# Design review: a minibinder for a Stappiaceae toxin-domain protein

The target is the Novel toxin 16 domain-containing protein from Stappiaceae.

Target sequence: MKYSVMMAMVFLTGFGAPAPGLASCNDVNLDLCSVAECRHRQSHVHPTCDVKRSCASVLPSQRDTLREYRARNENCAAARQYVTECFGGADAGHQEAIDSALRAANVCAVKLGEE

Starting binder: MTRDEFVEELARALRLSPRQAEHLRRILERRGATDEQLEVMRRELERVLRRGRRSPADIAVDVGDRLSYERPPGIPPLLAGHMYHFLVYILKPE

Folding the sequences together gives this model.
């Protein structure tokens, strides 16, 4: 039951963990971005990504909603990618966050008949 | 349309500083915007300009909305998203 202990530890530690992006700009690659530029880019992630919405429950006939939600997910992916460029690219975890937002946008696009 | 031609046209319409124009050029380079994609985006700018918009800020928001929310055919998701952030968030007044 070694895996049960590991899952319990991960669950308990997840509640208070600070967002990794807040610490990242203190360690920005100064050849690519100033600290101020990194923080400026980071400031767009929260407003952009916190308003994204899933199209899973959106009807295909709700076309304006589908376009809006597609755009919100795509903009979140771009906001995250824009920050990672200050570090020379994304690690696997950050890349998965970008890809997850793009997959959510694709759900909207499929319902629009675009994919 | 070349990247330099698109940057010049958008910079003129939005009265971009040289630093802002260089920022735009970097976005287009990093996103791999093709000459065809640049021409598609130029046509969206032209459509907004024909509507008689007066301020660069209004033009930028309208172009950003057309590239992201309406999204013309052939524009990749990340190119659209990066252009939206440039036009709407980075170019905000002040």
């Amino acid at each position: 039951m070694k895996y049960s202990v590991m899952m319990a530890m991960v669950f308990l530690t997840g509640f208070g963990a600070p967002a990794p992006g807040l610490a990242s700009c203190n360690d920005v690659n100064l050849d690519l971005c100033s600290v101020a530029e990194c923080r400026h880019r980071q400031s767009h992630v929260h407003p952009t990504c916190d308003v994204k919405r899933s199209c899973a429950s959106v009807l295909p006939s709700q076309r304006d909603t589908l376009r809006e939600y597609r755009a919100r997910n795509e903009n979140c992916a771009a906001a995250r990618q824009y920050v990672t460029e200050c570090f020379g690219g994304a690690d696997a975890g950050h890349q998965e966050a970008i890809d997850s937002a793009l997959r959510a946008a694709n759900v909207c696009a499929v319902k629009l008949g675009e994919e | 349309m070349t990247r330099d031609e698109f940057v010049e046209e958008l910079a003129r319409a939005l009265r971009l500083s040289p630093r802002q124009a260089e920022h735009l050029r970097r976005i287009l380079e990093r996103r791999g915007a093709t000459d065809e994609q640049l021409e598609v985006m130029r046509r969206e700018l032209e459509r907004v300009l024909r509507r008689g918009r007066r301020s660069p800020a209004d033009i930028a928001v309208d172009v950003g909305d057309r590239l992201s929310y309406e999204r013309p055919p052939g524009i990749p998701p990340l190119l659209a998203g990066h252009m939206y952030h440039f036009l709407v968030y980075i170019l905000k007044p002040e």

All structures and binding effects described here are computed, not measured.

## Round 1: His82→Asp

Bottom line on His82→Asp: much poorer predicted binding. In the parent, this helix 5 histidine rests against target Ala78 and Tyr82 and hydrogen-bonds to Gln81. The variant finds no reliable placement, plausibly because a short, charged aspartate cannot replace the ring's packing.

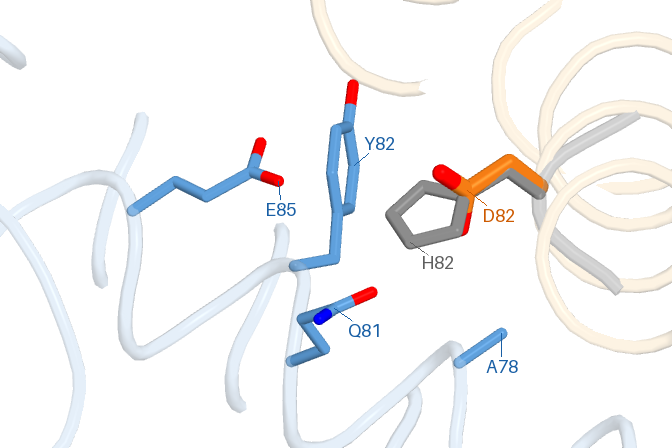
His82→Asp, overlaid on the parent's pose near target Ala78, Gln81 and Tyr82, with the old side chain gray, the new one orange and target residues blue. Here and below, any dashes link polar atoms that lie close in one sampled model; the text follows the consensus of the predictions, so the two can differ.

## Round 2: Ser68→Tyr

For the Ser68→Tyr variant, the predicted affinity declines sharply. The parent's serine, in helix 4, hydrogen-bonds to target Asn75. With tyrosine the complex has no dependable structure, which suggests too little room for a large ring.

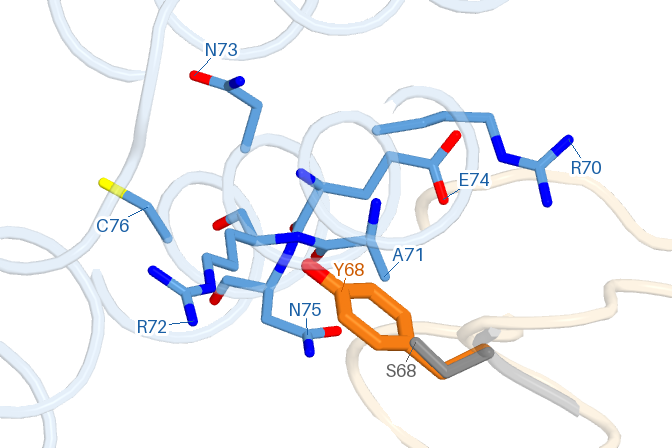
Ser68→Tyr, overlaid on the parent's pose near target Ala71, Glu74 and Asn75.

## Round 3: Ile90→Met

Following Ile90→Met, the complex shows essentially unchanged predicted binding. Both hydrophobic side chains reach from helix 5 to target Tyr82, and the longer methionine also meets His40. That extra contact brings no clear benefit, so isoleucine stays.

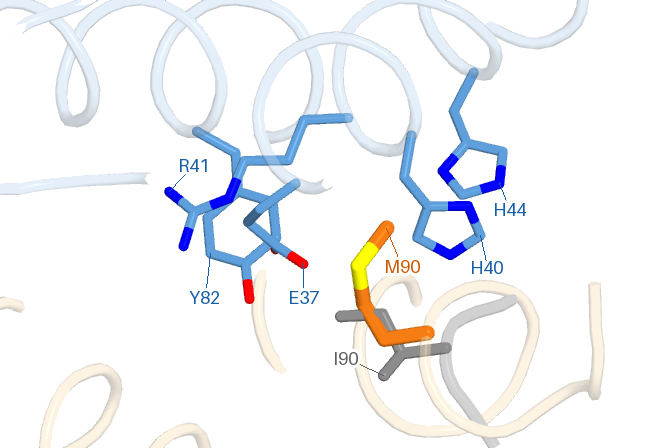
Ile90→Met with target His40, His44 and Tyr82.

## Round 4: Pro77→Arg

For the Pro77→Arg variant, the modelled strength of binding shrinks drastically. Pro77, in helix 5, lies against target Glu74. Arginine might seem a natural partner for that acid, yet no convincing complex forms. Proline's compact shape and backbone rigidity may matter more than charge pairing.

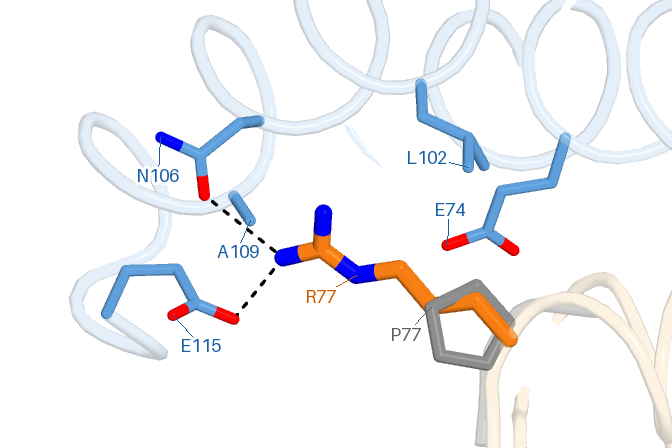
Pro77→Arg with target Glu74, Leu102 and Asn106.

## Round 5: Leu78→Ile

Bottom line on Leu78→Ile: far poorer computed binding. From helix 5, the leucine nestles among target Ala77, Ala78, Gln81 and Leu102. Isoleucine has the same size but branches nearer the backbone, and the variant's placement becomes uncertain. This patch appears to select for shape as well as hydrophobicity.

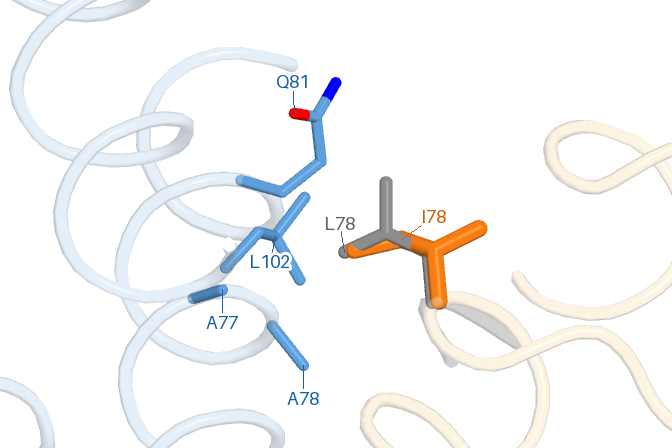
Leu78→Ile with target Ala77, Ala78, Gln81 and Leu102.

## Round 6: Arg31→Gln/Ser68→Ala/Pro77→Asp

For the Arg31→Gln/Ser68→Ala/Pro77→Asp variant, the expected affinity declines steeply. The parent's Arg31, in helix 2, hydrogen-bonds to target Gln81 and forms a salt bridge with Glu85. Alanine cannot make Ser68's bond to target Asn75, and Asp77 would bring an acid close to target Glu74. No trustworthy arrangement emerges, and the three effects cannot be separated here.

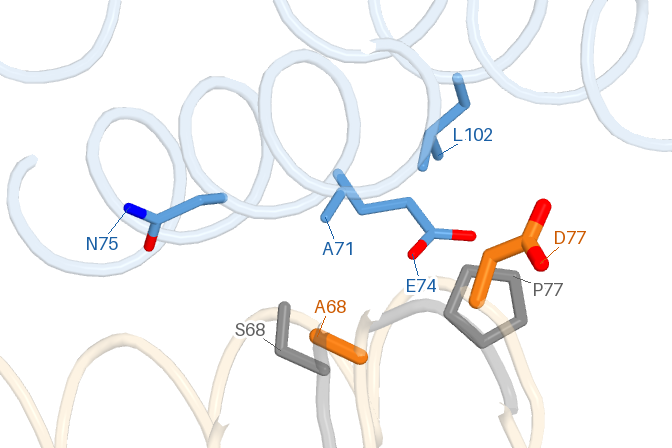
Ser68→Ala/Pro77→Asp with target Ala71, Glu74 and Asn75.

## Round 7: Leu78→Phe

Following Leu78→Phe, the complex shows severely impaired predicted binding. Leucine's fit against target Ala77, Ala78, Gln81 and Leu102 gives way to an ill-defined complex. Since both a larger ring and an isomer fare badly, the site probably needs leucine's particular outline.

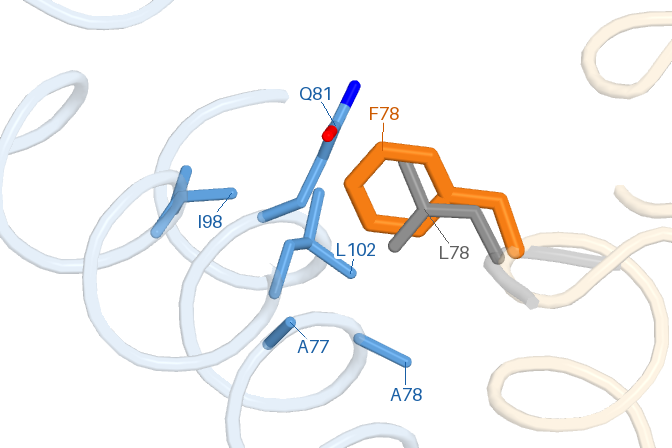
Leu78→Phe with target Ala77, Ala78, Gln81 and Leu102.

## Round 8: Arg31→Glu

For the Arg31→Glu variant, the predicted strength of binding persists at about the parent's level. Glutamate gives up the salt bridge to target Glu85 and only grazes Gln81, while binder His82 gains packing against that glutamine. Tolerance of a charge reversal suggests that the salt bridge contributes little overall. The change is not kept.

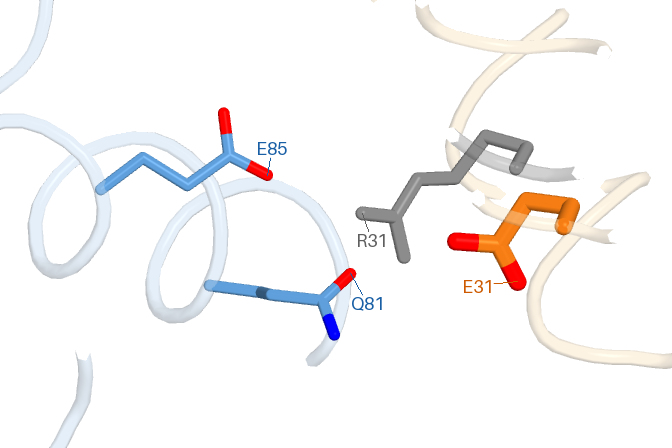
Arg31→Glu with target Gln81 and Glu85.

## Round 9: Arg30→Tyr

Bottom line on Arg30→Tyr: much poorer modelled binding. This helix 2 arginine pairs with target Glu85, although it also sits near the like-charged Arg41. Tyrosine removes both charge interactions, and the binder no longer docks convincingly. Either this salt bridge matters more than its neighbor's, or the ring fits badly.

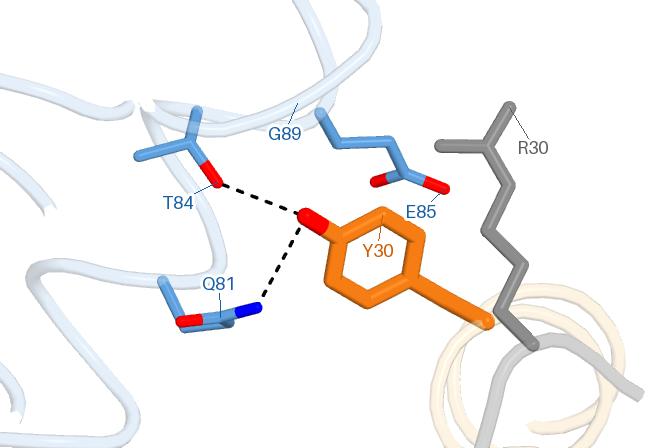
Arg30→Tyr with target Gln81, Thr84 and Glu85.

## Round 10: Arg31→Gln

For the Arg31→Gln variant, the predicted affinity improves greatly, and this design becomes the parent. Glutamine drops the salt bridge to target Glu85 but keeps the hydrogen bond to Gln81, which glutamate lost. A neutral amide may supply that bond without crowding a second positive charge beside binder Arg30, though the contacts alone do not explain so large a gain. The loss in round 6 now points toward the changes at binder positions 68 and 77.

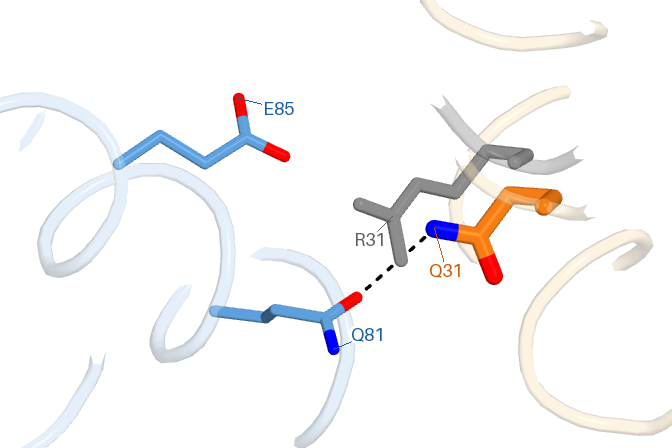
Arg31→Gln with target Gln81 and Glu85.

## Round 11: Tyr69→Trp

Following Tyr69→Trp, the complex shows impaired computed binding. The helix 4 tyrosine lies against target Glu68 and Ala71, with a backbone hydrogen bond to Arg70. Tryptophan retains the Glu68 and Arg70 contacts but leaves Ala71, so the bigger ring seems to sit less snugly in this parent.

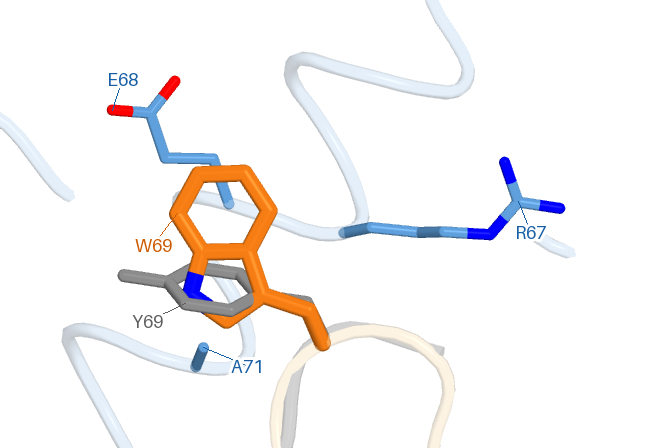
Tyr69→Trp with target Arg67, Glu68 and Ala71.

## Round 12: Ala80→Val/Gly81→Asn/His82→Lys

For the Ala80→Val/Gly81→Asn/His82→Lys variant, the expected strength of binding shrinks dramatically. In helix 5 of the parent, Ala80 brushes target Glu74, Gly81 skims Glu74, Asn75 and Ala78, and His82 engages Ala78 and Gln81. The variant has no well-defined docking. Added bulk where the chains approach closely could be responsible, as could losing the histidine ring.

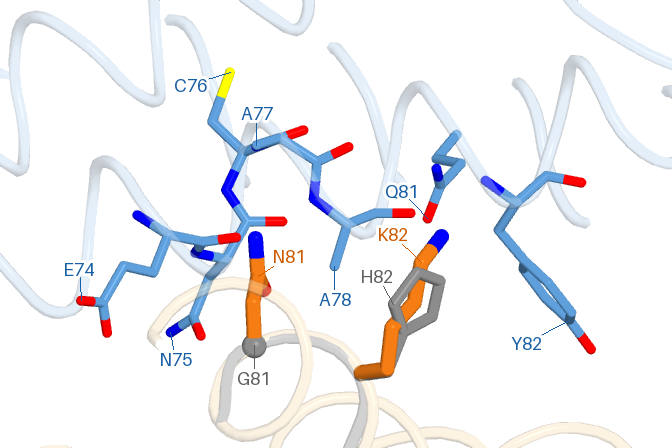
Gly81→Asn/His82→Lys, overlaid on the parent's pose near target Asn75, Ala78 and Gln81.

## Round 13: Gln31→Leu

Bottom line on Gln31→Leu: far poorer predicted binding. Leucine cannot hydrogen-bond to target Gln81 and makes only glancing contact with it. Elsewhere, binder Leu78 loses its packing on target Ala78 and binder His85 its hydrogen bond to target His44, while binder Tyr89 picks up target Thr48. The amide at position 31 apparently helps seat the wider interface.

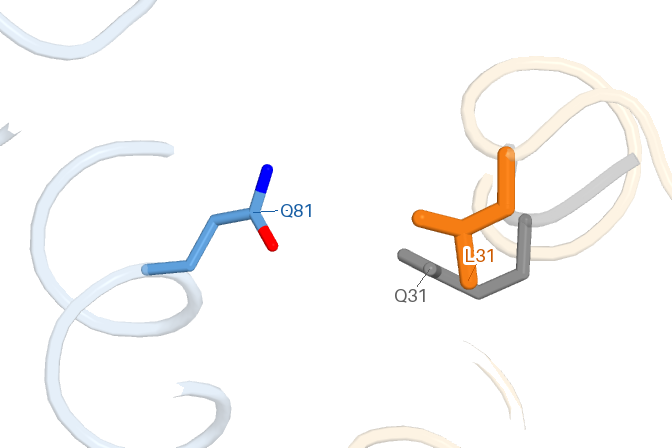
Gln31→Leu with target Gln81.

## Round 14: Arg71→His/Tyr84→Leu/Glu94→Ala

For the Arg71→His/Tyr84→Leu/Glu94→Ala variant, the modelled affinity declines. At binder loop position 71, histidine still leans on target Arg70 and avoids the like-charge pairing, but forfeits the salt bridge to Glu74. Leu84 in helix 5 meets target Asn75 as tyrosine does, and the terminal residue 94 has no lasting contact in either form.

Binder His85 switches its hydrogen bond from target His44 to Asn75, while binder Ser68 bonds to target Glu74 and binder Tyr89 reaches target Thr48. The lost salt bridge and the smaller residue 84 are both plausible causes of the decline.

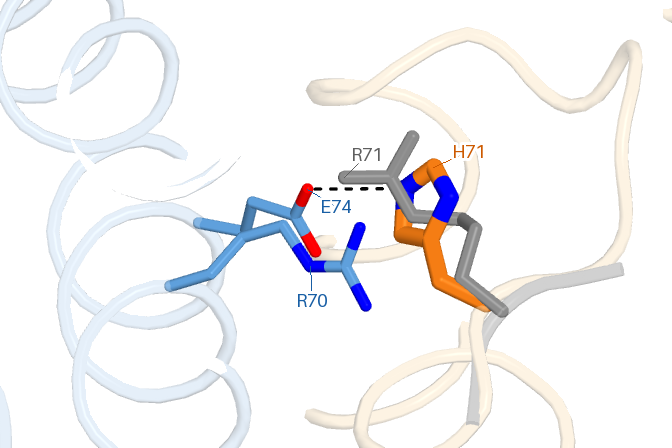
Arg71→His with target Arg70 and Glu74, the parent overlaid on the variant's pose.

## Round 15: His85→Asn

Following His85→Asn, the complex shows improved predicted binding, and the change is carried forward. The parent's histidine, in helix 5, hydrogen-bonds to target His44 and rests against His44 and Tyr82. Asparagine instead lies against target Asn75 and hydrogen-bonds to its backbone. A short amide tied to the main chain may anchor this helix more precisely than a bond between two mobile side chains.

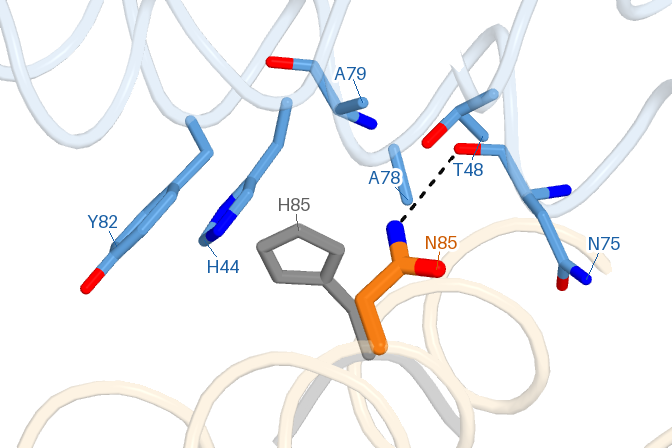
His85→Asn with target His44, Asn75 and Tyr82.

## Round 16: Val61→His

For the Val61→His variant, the computed strength of binding persists, roughly unchanged. Neither residue at this helix 4 position makes sustained contact with the target, which fits the neutral result. Valine stays.

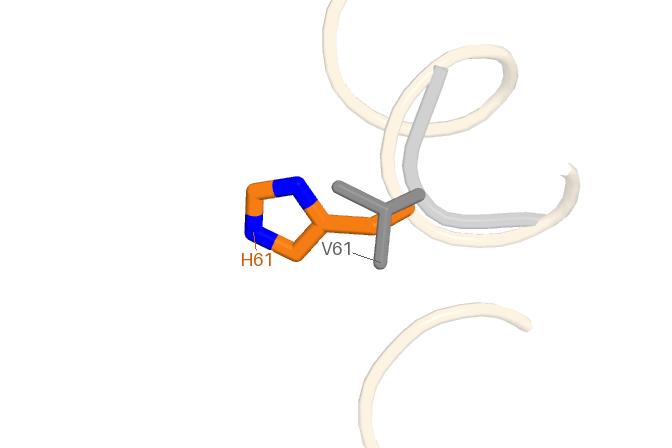
Val61→His, with no target residue close enough to be drawn.

## Round 17: Asp65→Tyr/Tyr69→Trp/Tyr89→Ser

Bottom line on Asp65→Tyr/Tyr69→Trp/Tyr89→Ser: improved predicted binding, and all three changes enter the parent. Position 65, in helix 4, has no persistent target contact before or after. Ser89, in helix 5, gives up tyrosine's packing on target His44. Trp69 preserves the contacts with target Glu68 and Arg70 and, unlike in round 11, also with Ala71.

The new surroundings may seat the tryptophan better, but the contacts do not account for the gain, and no single change can take the credit.

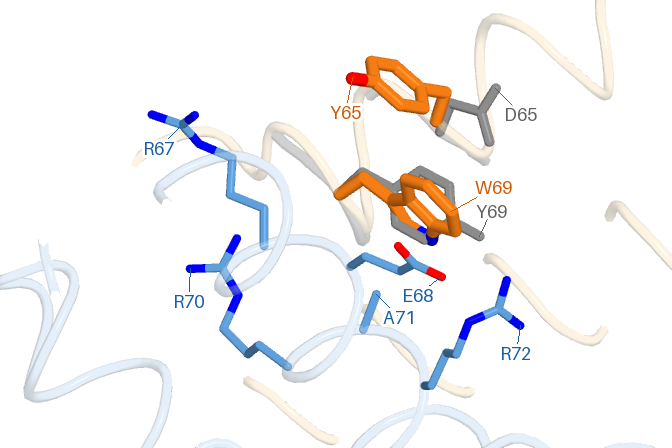
Asp65→Tyr/Tyr69→Trp with target Glu68, Arg70 and Ala71.

## Round 18: Tyr84→Val

For the Tyr84→Val variant, the predicted affinity declines. Valine still touches target Asn75, but helix 4 contacts shift: binder Trp69 leaves target Ala71 for Asp64 and Arg67, and binder Ser68 gains a backbone hydrogen bond to target Arg70. The tyrosine ring may help hold helix 4 in place, a reading also consistent with the decline of the Leu84 variant in round 14.

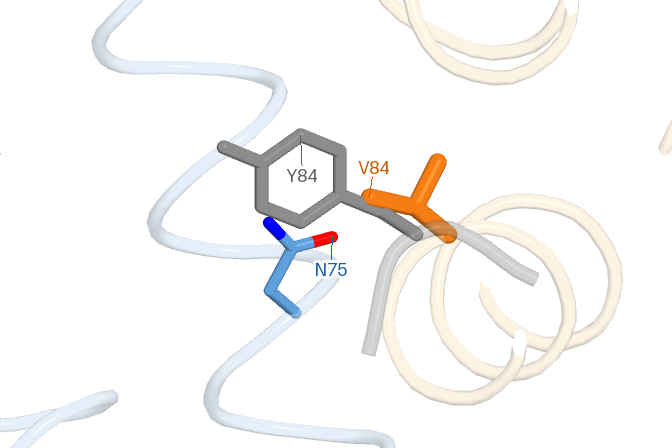
Tyr84→Val with target Asn75.

## Round 19: Glu70→Asp/Gly81→Asp/Asn85→His

Following Glu70→Asp/Gly81→Asp/Asn85→His, the complex shows heavily impaired modelled binding. In the parent, Glu70 of helix 4 lightly contacts target Arg67 and Arg70, Gly81 skims target Glu74, Asn75 and Ala78, and Asn85 bonds to the Asn75 backbone. The variant cannot be placed with confidence. Earlier designs dock with His85, so suspicion falls more on Asp81, which adds bulk and negative charge near target Glu74, though its effect is not isolated.

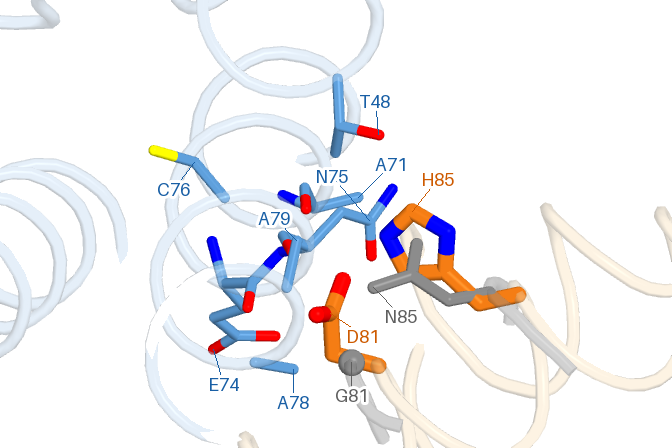
Gly81→Asp/Asn85→His, overlaid on the parent's pose near target Glu74, Asn75 and Ala78.

## The final design and what the target wants

The best design is the one from round 17, carrying Arg31→Gln/Asp65→Tyr/Tyr69→Trp/His85→Asn/Tyr89→Ser. Its interface is modelled with confidence, and it is predicted to bind far better than the start.

Final binder: MTRDEFVEELARALRLSPRQAEHLRRILERQGATDEQLEVMRRELERVLRRGRRSPADIAVDVGYRLSWERPPGIPPLLAGHMYNFLVSILKPE

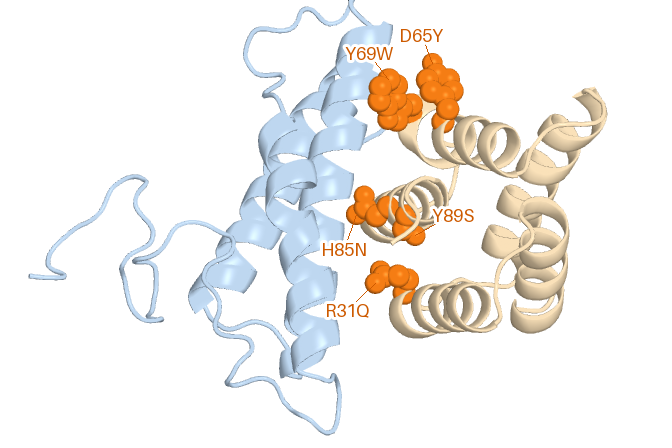
The final complex, with the target pale blue, the binder pale orange and side chains that differ from the start shown as orange spheres.

The predictions favor a close fit between binder helix 5 and the target's helical surface from Glu74 to Tyr82. They favor compact Pro77 against target Glu74, leucine specifically at position 78 against target Ala77, Ala78, Gln81 and Leu102, and the His82 ring against target Ala78 and Tyr82, bonded to Gln81. Target Asn75 is best served by the Tyr84 ring and the short amide of Asn85.

On helix 2, the predictions favor neutral Gln31 bonded to target Gln81 and positive Arg30 paired with target Glu85. Binder His23, never varied, packs against and hydrogen-bonds to target Tyr82. On the other flank, the preferred designs keep an aromatic residue at binder position 69 against target Glu68 and Ala71, with tryptophan favored only in combination. They also retain binder Arg71 paired with target Glu74.

The predictions discourage bulk at binder position 68, reshaping Leu78, charged replacements for Pro77 or His82, tyrosine at 30, leucine at 31 and a small side chain at 84. Gly81 is probably best left alone, although that evidence comes only from combined changes. Extra contacts and salt bridges do not reliably help: the clearest predicted gains come from neutral amides that make well-placed hydrogen bonds.